Side-chain replacements in a nanobody designed against a Paenisporosarcina YpoC-like protein

An isoleucine on one of the target's helices lay at the center of this site, with three side chains from the starting nanobody's CDR2 gathered around it. The target was a YpoC-like domain-containing protein from Paenisporosarcina. Every structure and effect described here was predicted, and none rests on a binding measurement.

Target sequence: MIRFDAKHAHKEHLSGILSQWSTLKEMIQDAFKLKNKGVHEQMLLGIKLYEDLLVQVSESTSFKPDEIQDYEIIPLNGKERYIFIITNSNRYVASSQLNELFDETIKKIARLRIKSN

Starting nanobody: EVQLLESGGGEVQPGGSLRLSCAASGFTGDILFMSWYRQAPGKQREWVSTIILGRYTFYAESVKGRFTISRDNAKNTLYLQMSSLRAEDTAVYYCAAREIDEDDFTPPSYDDPDYWGQGTLVTVKP

Structure prediction before any mutation:
């Protein structure tokens, strides 16, 4: 079990990651619309940013893909969704799934942060 | 033509280590994932480990903490570092791979490789 760490999950700790994701999400959408070959690299950056979010709010110093199910913060079916995203990172449907995974994780962070005080 | 050639098998004492290699050639596109499978005498072939896009690694529960999968993208070679070997690890080990197919509308699964090697035998002495 990799526990949620509320001390590192306040808005000031997350603002950099969330700002980068907001920009990258739009770039990915534009890249798929324009059929830009660079979209795969942008998706890999988005996946890394999600992994950074998990580490940022958890009692963890580094991310290992095989441990994703151990994160307390991971949303319902998070392992299966993560595996789908990385296996299909060159496809538009994976970008939609990554955005949903981000949104659900952020909502769960907010809930757990409130419970912590 | 795609070819996967395993090597590095052999006999080892319990608790010992071996490193398996799989030389990959003939791919026209990028490799989506590479995997190791094994088949013990009298048993069905079972999944051991997969590396996706050369960086995302996954392991069967029976080998976690003892085996490490890695890939040298420059040499297009897959490795399986095996340690703390046990009698139940005795098997023929197979390399498998799937290529990225940009024209395929059906999303692939990482448990569905397209290509297989001939296997390399690992024997852990009793």
């Amino acid at each position: 079990m990799i526990r949620f760490d509320a001390k590192h999950a306040h808005k000031e700790h997350l603002s950099g990651i969330l700002s980068q994701w907001s920009t990258l999400k739009e770039m990915i959408q534009d890249a798929f619309k324009l059929k830009n070959k660079g979209v795969h690299e942008q998706m890999l950056l988005g996946i890394k940013l999600y992994e950074d979010l998990l580490v940022q709010v958890s009692e963890s110093t580094s991310f290992k893909p095989d441990e994703i199910q151990d994160y307390e913060i991971i949303p319902l079916n998070g392992k299966e969704r993560y595996i789908f995203i990385i296996t299909n990172s060159n496809r538009y449907v994976a970008s939609s799934q990554l955005n949903e995974l981000f949104d659900e994780t952020i909502k769960k962070i907010a809930r757990l942060r409130i419970k912590s005080n | 033509e795609v070819q996967l050639l395993e090597s590095g098998g052999g006999e080892v004492q319990p608790g010992g280590s071996l490193r398996l290699s799989c030389a990959a050639s003939g791919f026209t596109g990028d490799i989506l994932f590479m995997s190791w499978y094994r088949q013990a005498p009298g048993k069905q072939r079972e999944w051991v480990s997969t590396i996706i896009l050369g960086r995302y690694t996954f392991y069967a529960e029976s080998v976690k903490g003892r085996f490490t999968i890695s890939r040298d993208n420059a040499k297009n070679t897959l490795y399986l570092q095996m340690s703390s070997l046990r009698a139940e690890d005795t098997a023929v080990y197979y390399c498998a791979a799937r290529e990225i197919d940009e024209d395929d509308f059906t999303p692939p699964s990482y448990d569905d490789p397209d290509y297989w090697g001939q296997g390399t035998l690992v024997t852990v002495k009793p």

Numbering runs sequentially along each chain and follows no antibody scheme. The central isoleucine was target I86, and its partners were binder I52, Y56 and F58. The two aromatic rings also covered target I47, P65, D66, Y82 and I83 between them. Binder L32 rested against target T87, and binder L53 against target H40. Target D66 formed a salt bridge with binder K64 and a backbone hydrogen bond with binder Y59, while binder D104 made a backbone hydrogen bond to target R91.

Each mutant was built on, and compared with, the best design so far, called the template.

1. P108V, in CDR3, ranked better. The proline had only grazed target T87, N88 and R91, whereas valine packed against T87 and made a backbone hydrogen bond to N88. Binder D101 also gained a backbone hydrogen bond to target R91. Proline lacks an amide hydrogen and restricts the backbone, so replacing it probably helped the loop pair with this stretch of the target. This mutant became the template.

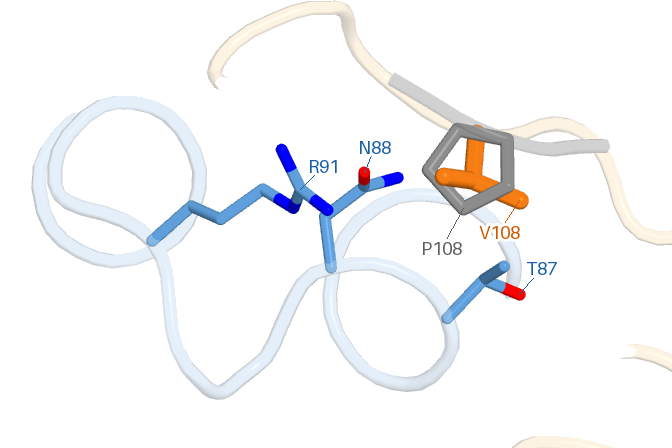
P108V beside target T87, N88 and R91, with the old side chain in gray, the new one in orange and target residues in blue. Throughout, dashed lines are the polar contacts of just the one model drawn; the discussion ignores those that don't recur across predictions.

2. Y56G, in CDR2, greatly reduced predicted binding. The tyrosine had lain across target I47, P65, Y82 and I86, a mostly hydrophobic surface. No reliable bound arrangement emerged for the mutant. Glycine presumably left that surface uncovered and may have loosened the loop too.

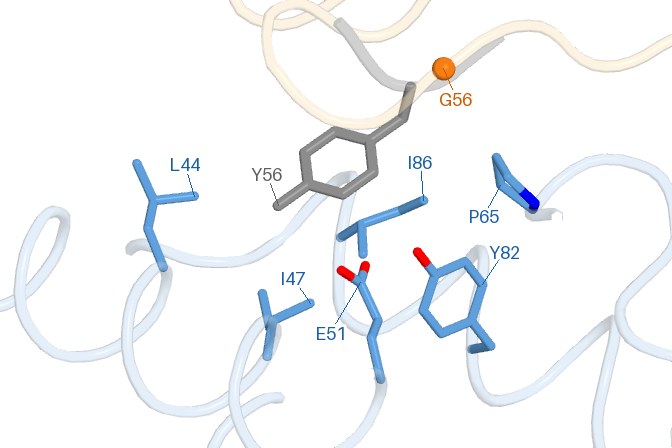
Y56G among target L44, I47, E51, P65, Y82 and I86.

3. P107E/P113F, both in CDR3, ranked far worse. Binder P107 had rested on the ring of target F84, while binder P113 had no consistent contact, and the mutant could not be placed with confidence. A charge beside an aromatic ring is one plausible cost and the loss of two loop-stiffening prolines is another, but the replacements were not separated.

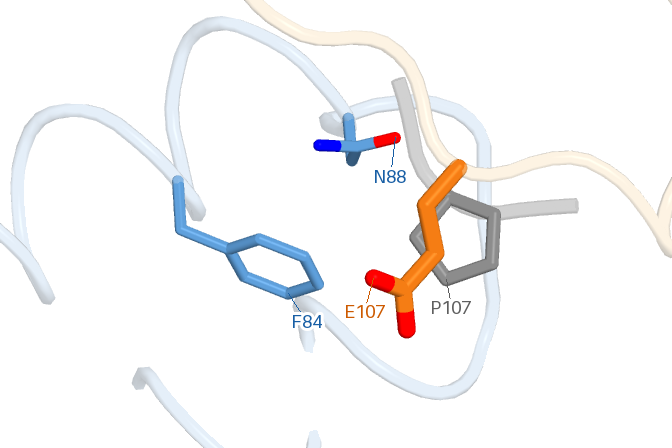
P107E near target F84 and N88.

4. L32H, in CDR1, made the nanobody much less likely to bind, by the model. Leucine had leaned on target T87, and the mutant's position on the target was too uncertain to assign new contacts. A polar, rigid imidazole may have fitted poorly where an aliphatic side chain had been.

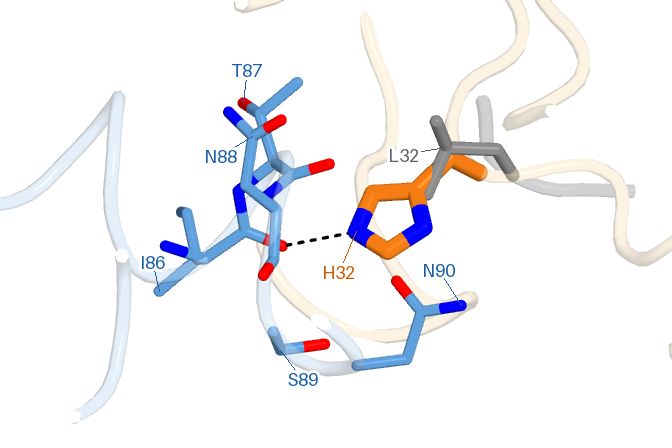
L32H alongside target I86, T87, N88, S89 and N90.

5. F58S/I100V had a strongly negative predicted effect. F58, in CDR2, had spanned target P65, D66, Y82, I83 and I86, whereas I100, in CDR3, had only brushed target N90. The mutant gave no dependable complex. Exchanging a broad ring for a small hydroxyl side chain looked like the costlier replacement, although neither was tested alone.

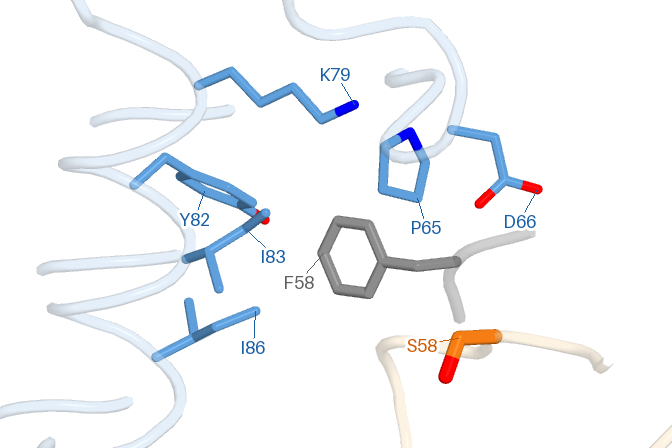
F58S with target P65, D66, K79, Y82, I83 and I86.

6. E102D, in CDR3, left predicted binding essentially unchanged. Glutamate had formed a salt bridge with target K37, and aspartate, one methylene shorter, held no lasting contact. The bridge therefore seemed to contribute little, as is common for charge pairs exposed to water. The template kept E102.

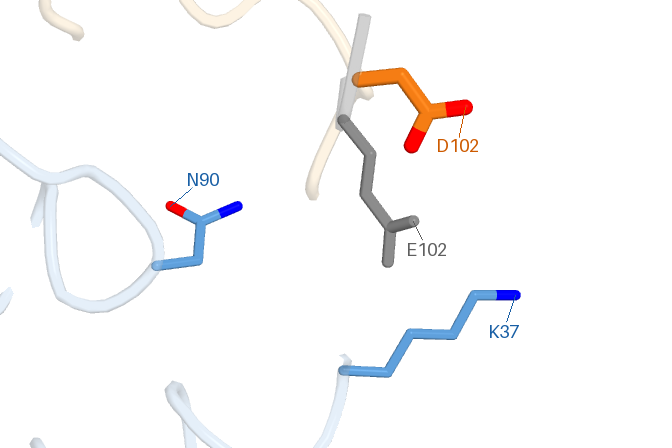
E102D near target K37 and N90.

7. D104K, in CDR3, was expected to reduce affinity. The backbone hydrogen bond to target R91 survived, and binder K64 added packing against target D66, so lost contacts did not explain the result. One possibility is that the charge reversal put lysine unfavorably close to the positive R91.

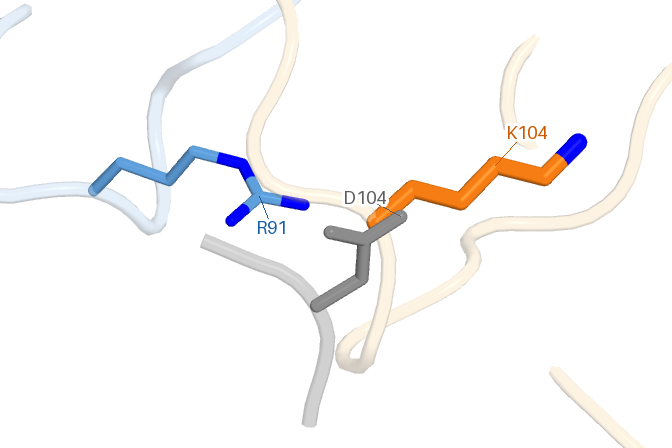
D104K next to target R91.

8. Y110I, in CDR3, improved predicted binding. Tyrosine had packed only against target I83, while isoleucine reached both I83 and T87, which sit one helical turn apart. Binder F58 also picked up target K79. A compact, branched side chain apparently fitted this face of the helix better than a long, flat one. The replacement joined P108V in the template.

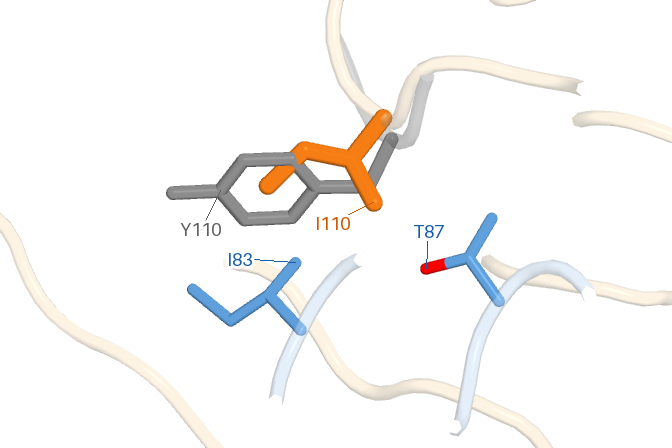
Y110I beside target I83 and T87.

9. Y56R/Y59W, both in CDR2, ranked worse. Arginine kept the packing against target P65 and I86, formed a salt bridge with E51 and hydrogen-bonded to Y82, but gave up the ring's packing against I47 and Y82. Binder W59 engaged target D66 just as tyrosine had. Elsewhere, binder I52 and L53 gained contacts, while binder P107 lost target F84, and binder V108 and I110 lost their packing against target T87. The new polar bonds seemed a poor trade for the lost packing, though the pair left each replacement's share unclear.

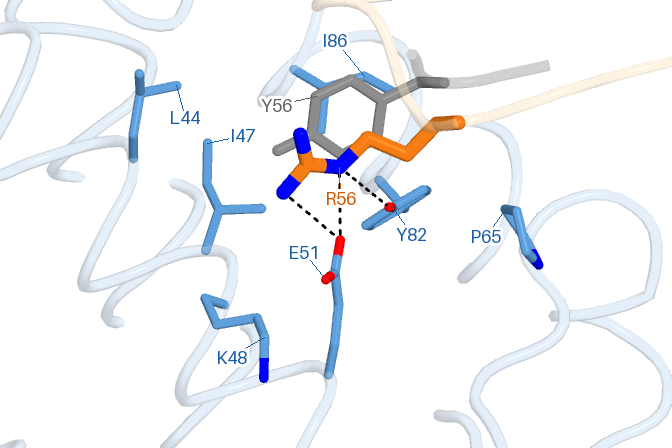
Y56R among target I47, E51, P65, Y82, I86 and their neighbors.

10. T57G, in CDR2, had a roughly neutral predicted effect. Threonine and glycine alike made only glancing contact with target P65 and D66. Binder F58 lost its packing against target I86 without evident cost. Despite lying between two interface aromatics, the threonine side chain appeared dispensable. The template stayed as it was.

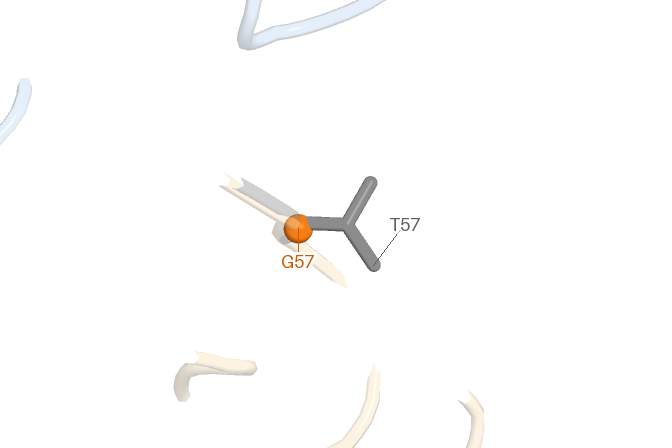
T57G, with no target residue near enough to be drawn.

11. P107G, in CDR3, reduced predicted binding. Proline had sat against target F84, whereas glycine merely skimmed F84 and N88. A proline ring packs well on an aromatic face and also limits loop motion, so glycine may have sacrificed both benefits.

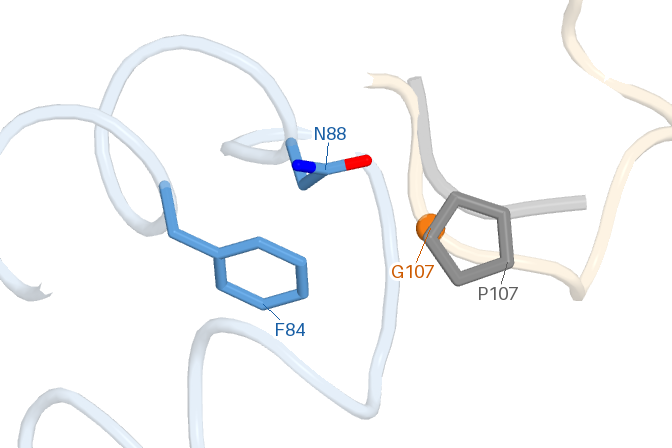
P107G near target F84 and N88.

12. I52H, in CDR2, was expected to reduce affinity sharply. Isoleucine had pressed directly against target I86, and the histidine mutant had no trustworthy placement. Burying polar ring nitrogens against a hydrocarbon side chain is usually costly, and the change in shape may have added to the problem.

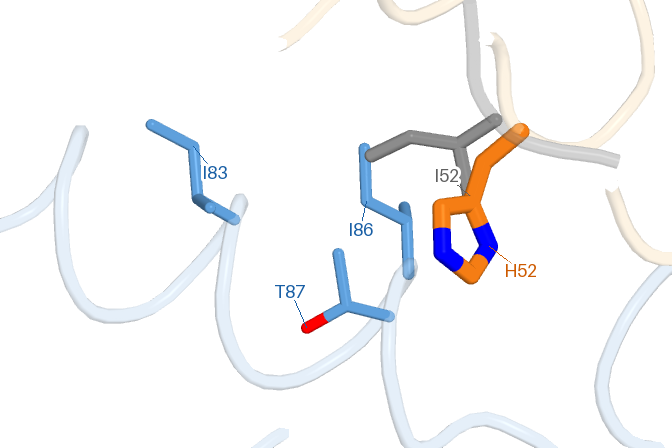
I52H facing target I83, I86 and T87.

13. F105I/P107Q, both in CDR3, left the design less likely to bind, by the model. Binder position 105 remained at the fringe of target R91, and glutamine still packed against target F84, so the contacts offered no clear explanation. Loss of proline's rigidity would fit the earlier mutants at 107, but F105I could also have contributed.

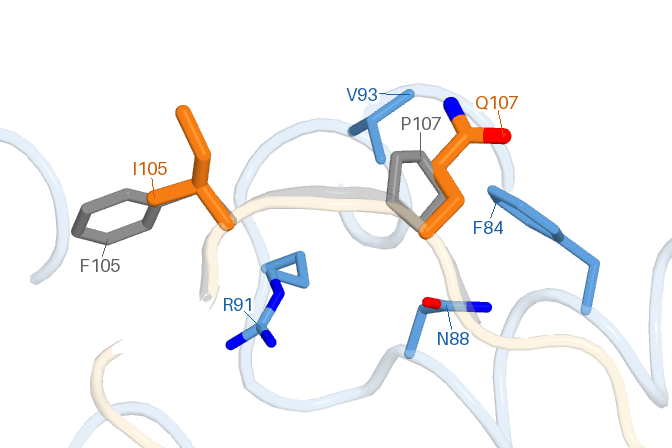
P107Q and F105I with target F84, N88, R91 and V93.

14. Y56W/D101Y had a negative predicted effect. In CDR2, tryptophan retained all of tyrosine's partners, added target L44 and hydrogen-bonded to target E51 and Y82. In CDR3, position 101 lost its backbone hydrogen bond to target R91, while binder T106 gained one. Binder F58 also let go of target K79. Richer contacts at 56 thus did not ensure a better design, and either replacement could have been responsible.

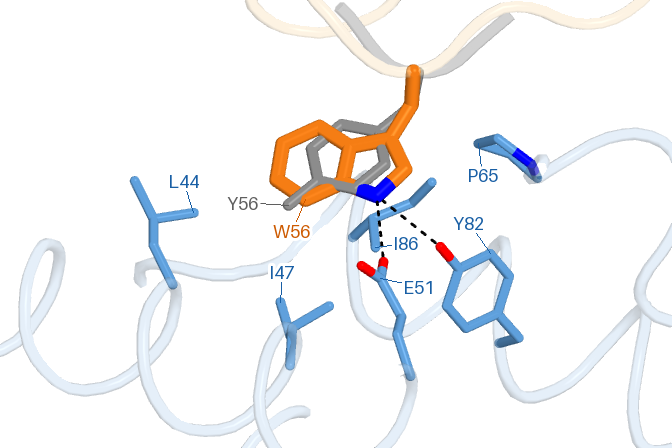
Y56W among target L44, I47, E51, P65, Y82 and I86.

15. L53W/T57I, both in CDR2, was expected to enhance affinity. In the template, leucine had only lightly touched target H40, L44, I86 and S89. Tryptophan packed against target H40 and N90 and hydrogen-bonded to S89 and the backbone of I86. Binder position 57 stayed marginal, binder Y56 exchanged target Y82 for L44, and binder F58 lost target K79. The indole, combining a broad surface with a hydrogen-bond donor, was the likelier source of the gain, although this pair did not isolate it. Both replacements entered the template.

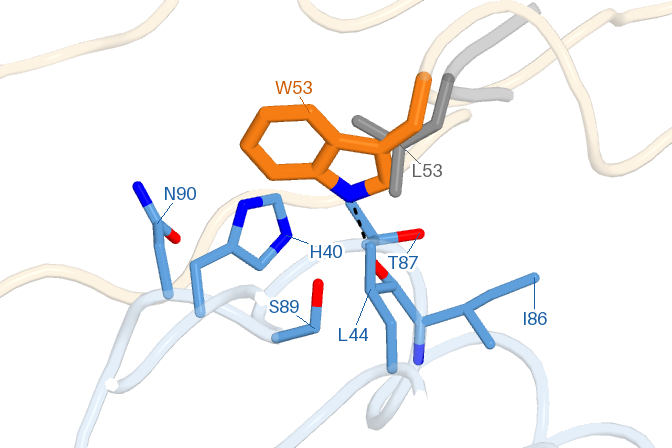
L53W with target H40, L44, I86, T87, S89 and N90.

16. W53N ranked worse than the new template. Asparagine preserved the hydrogen bond to the backbone of target I86 but lost the bond to S89 and the packing against H40 and N90. Binder L32 and Y56 regained target T87 and Y82, respectively, while binder Y59 stopped packing against target D66. With binder I57 still present, this mutant showed that tryptophan mattered to the ranking, probably because a small donor could not fill the same space.

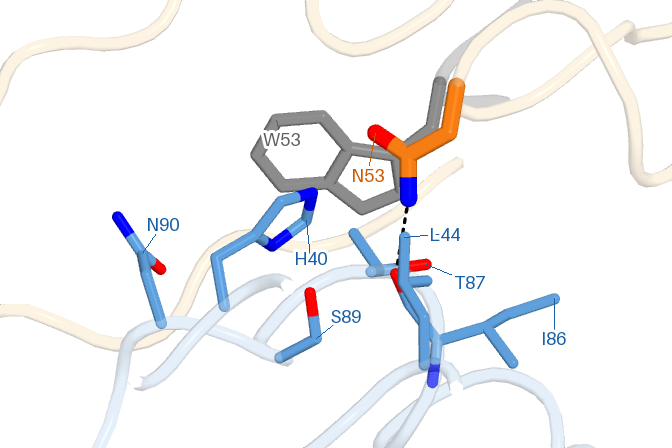
W53N beside target H40, L44, I86, T87, S89 and N90.

17. W53N/D104P, in CDR2 and CDR3, reduced predicted binding. Here asparagine lacked even the bond to target I86, and proline, like the aspartate in this template, made only faint contact around target R91. Binder D101 gained a salt bridge with R91 and packing shifted around binder Y56 and F58, while binder Y59 and I110 lost packing against target D66 and T87, respectively. Removing the tryptophan could account for the decline, leaving the effect of D104P unresolved.

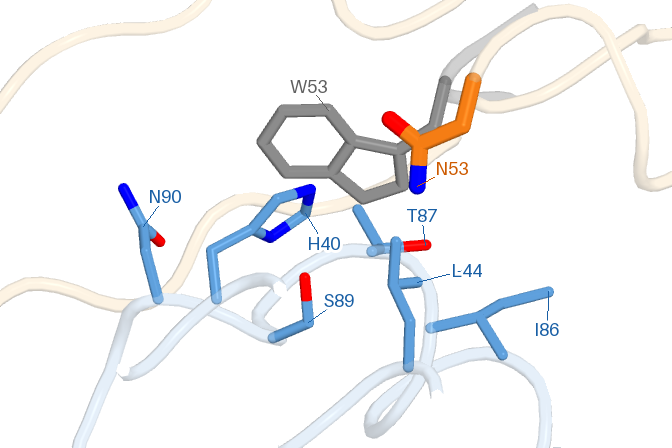
W53N in the double mutant, with target H40, L44, I86, T87, S89 and N90.

18. Y56R, this time alone, ranked far worse. Arginine again formed a salt bridge with target E51, hydrogen-bonded to Y82 and lay against P65 and I86, but tyrosine's contacts with L44 and I47 disappeared. Binder L32 regained target T87. This patch seemed to need hydrophobic coverage from a ring more than it needed a charge partner for E51.

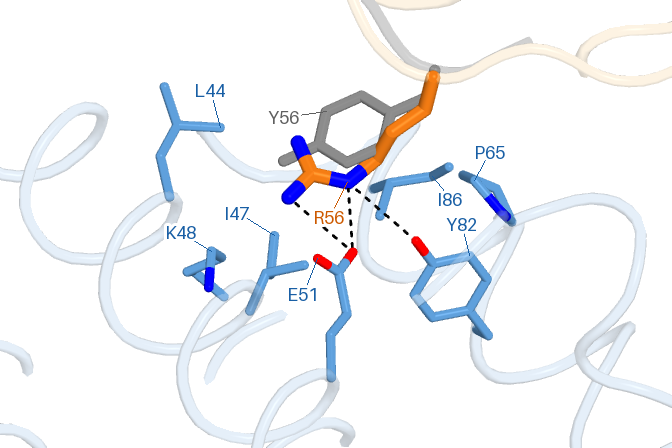
Y56R with target L44, I47, K48, E51, P65, Y82 and I86.

The best design overall was mutant 15, which carried L53W/T57I/P108V/Y110I. It ranked far better than the starting nanobody, and its interface was predicted with confidence.

Final nanobody: EVQLLESGGGEVQPGGSLRLSCAASGFTGDILFMSWYRQAPGKQREWVSTIIWGRYIFYAESVKGRFTISRDNAKNTLYLQMSSLRAEDTAVYYCAAREIDEDDFTPVSIDDPDYWGQGTLVTVKP

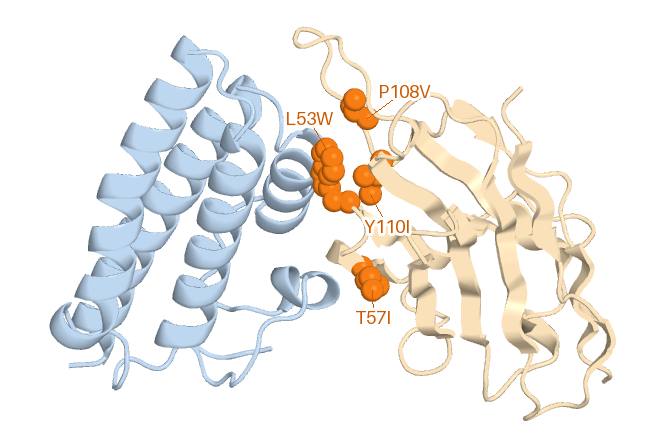
The final complex, with the target in pale blue, the nanobody in pale orange and the side chains that differ from the start as orange spheres.

The predictions favored a binder whose CDR2 covered target I86 and its surroundings with hydrophobic and aromatic side chains. That meant an aliphatic isoleucine at 52, a tryptophan at 53 that both packed and hydrogen-bonded, a tyrosine at 56 over target L44, I47 and P65, and probably a phenylalanine at 58. Binder Y59 and K64 held target D66 at the edge, though neither was tested alone. In CDR3, the preferred side chains were compact: proline at 107 against target F84, valine at 108 against T87 with a backbone bond to N88, and isoleucine at 110 across I83 and T87. Binder D103 and T106 supplied backbone hydrogen bonds to target R91, while positions 57 and 102 tolerated the replacements tried.

The predictions argued against histidine at binder 32 or 52, a small polar residue at 53, glycine or arginine at 56, lysine at 104 and removal of the proline at 107. Across this site, they favored keeping close nonpolar packing over trading it for a salt bridge.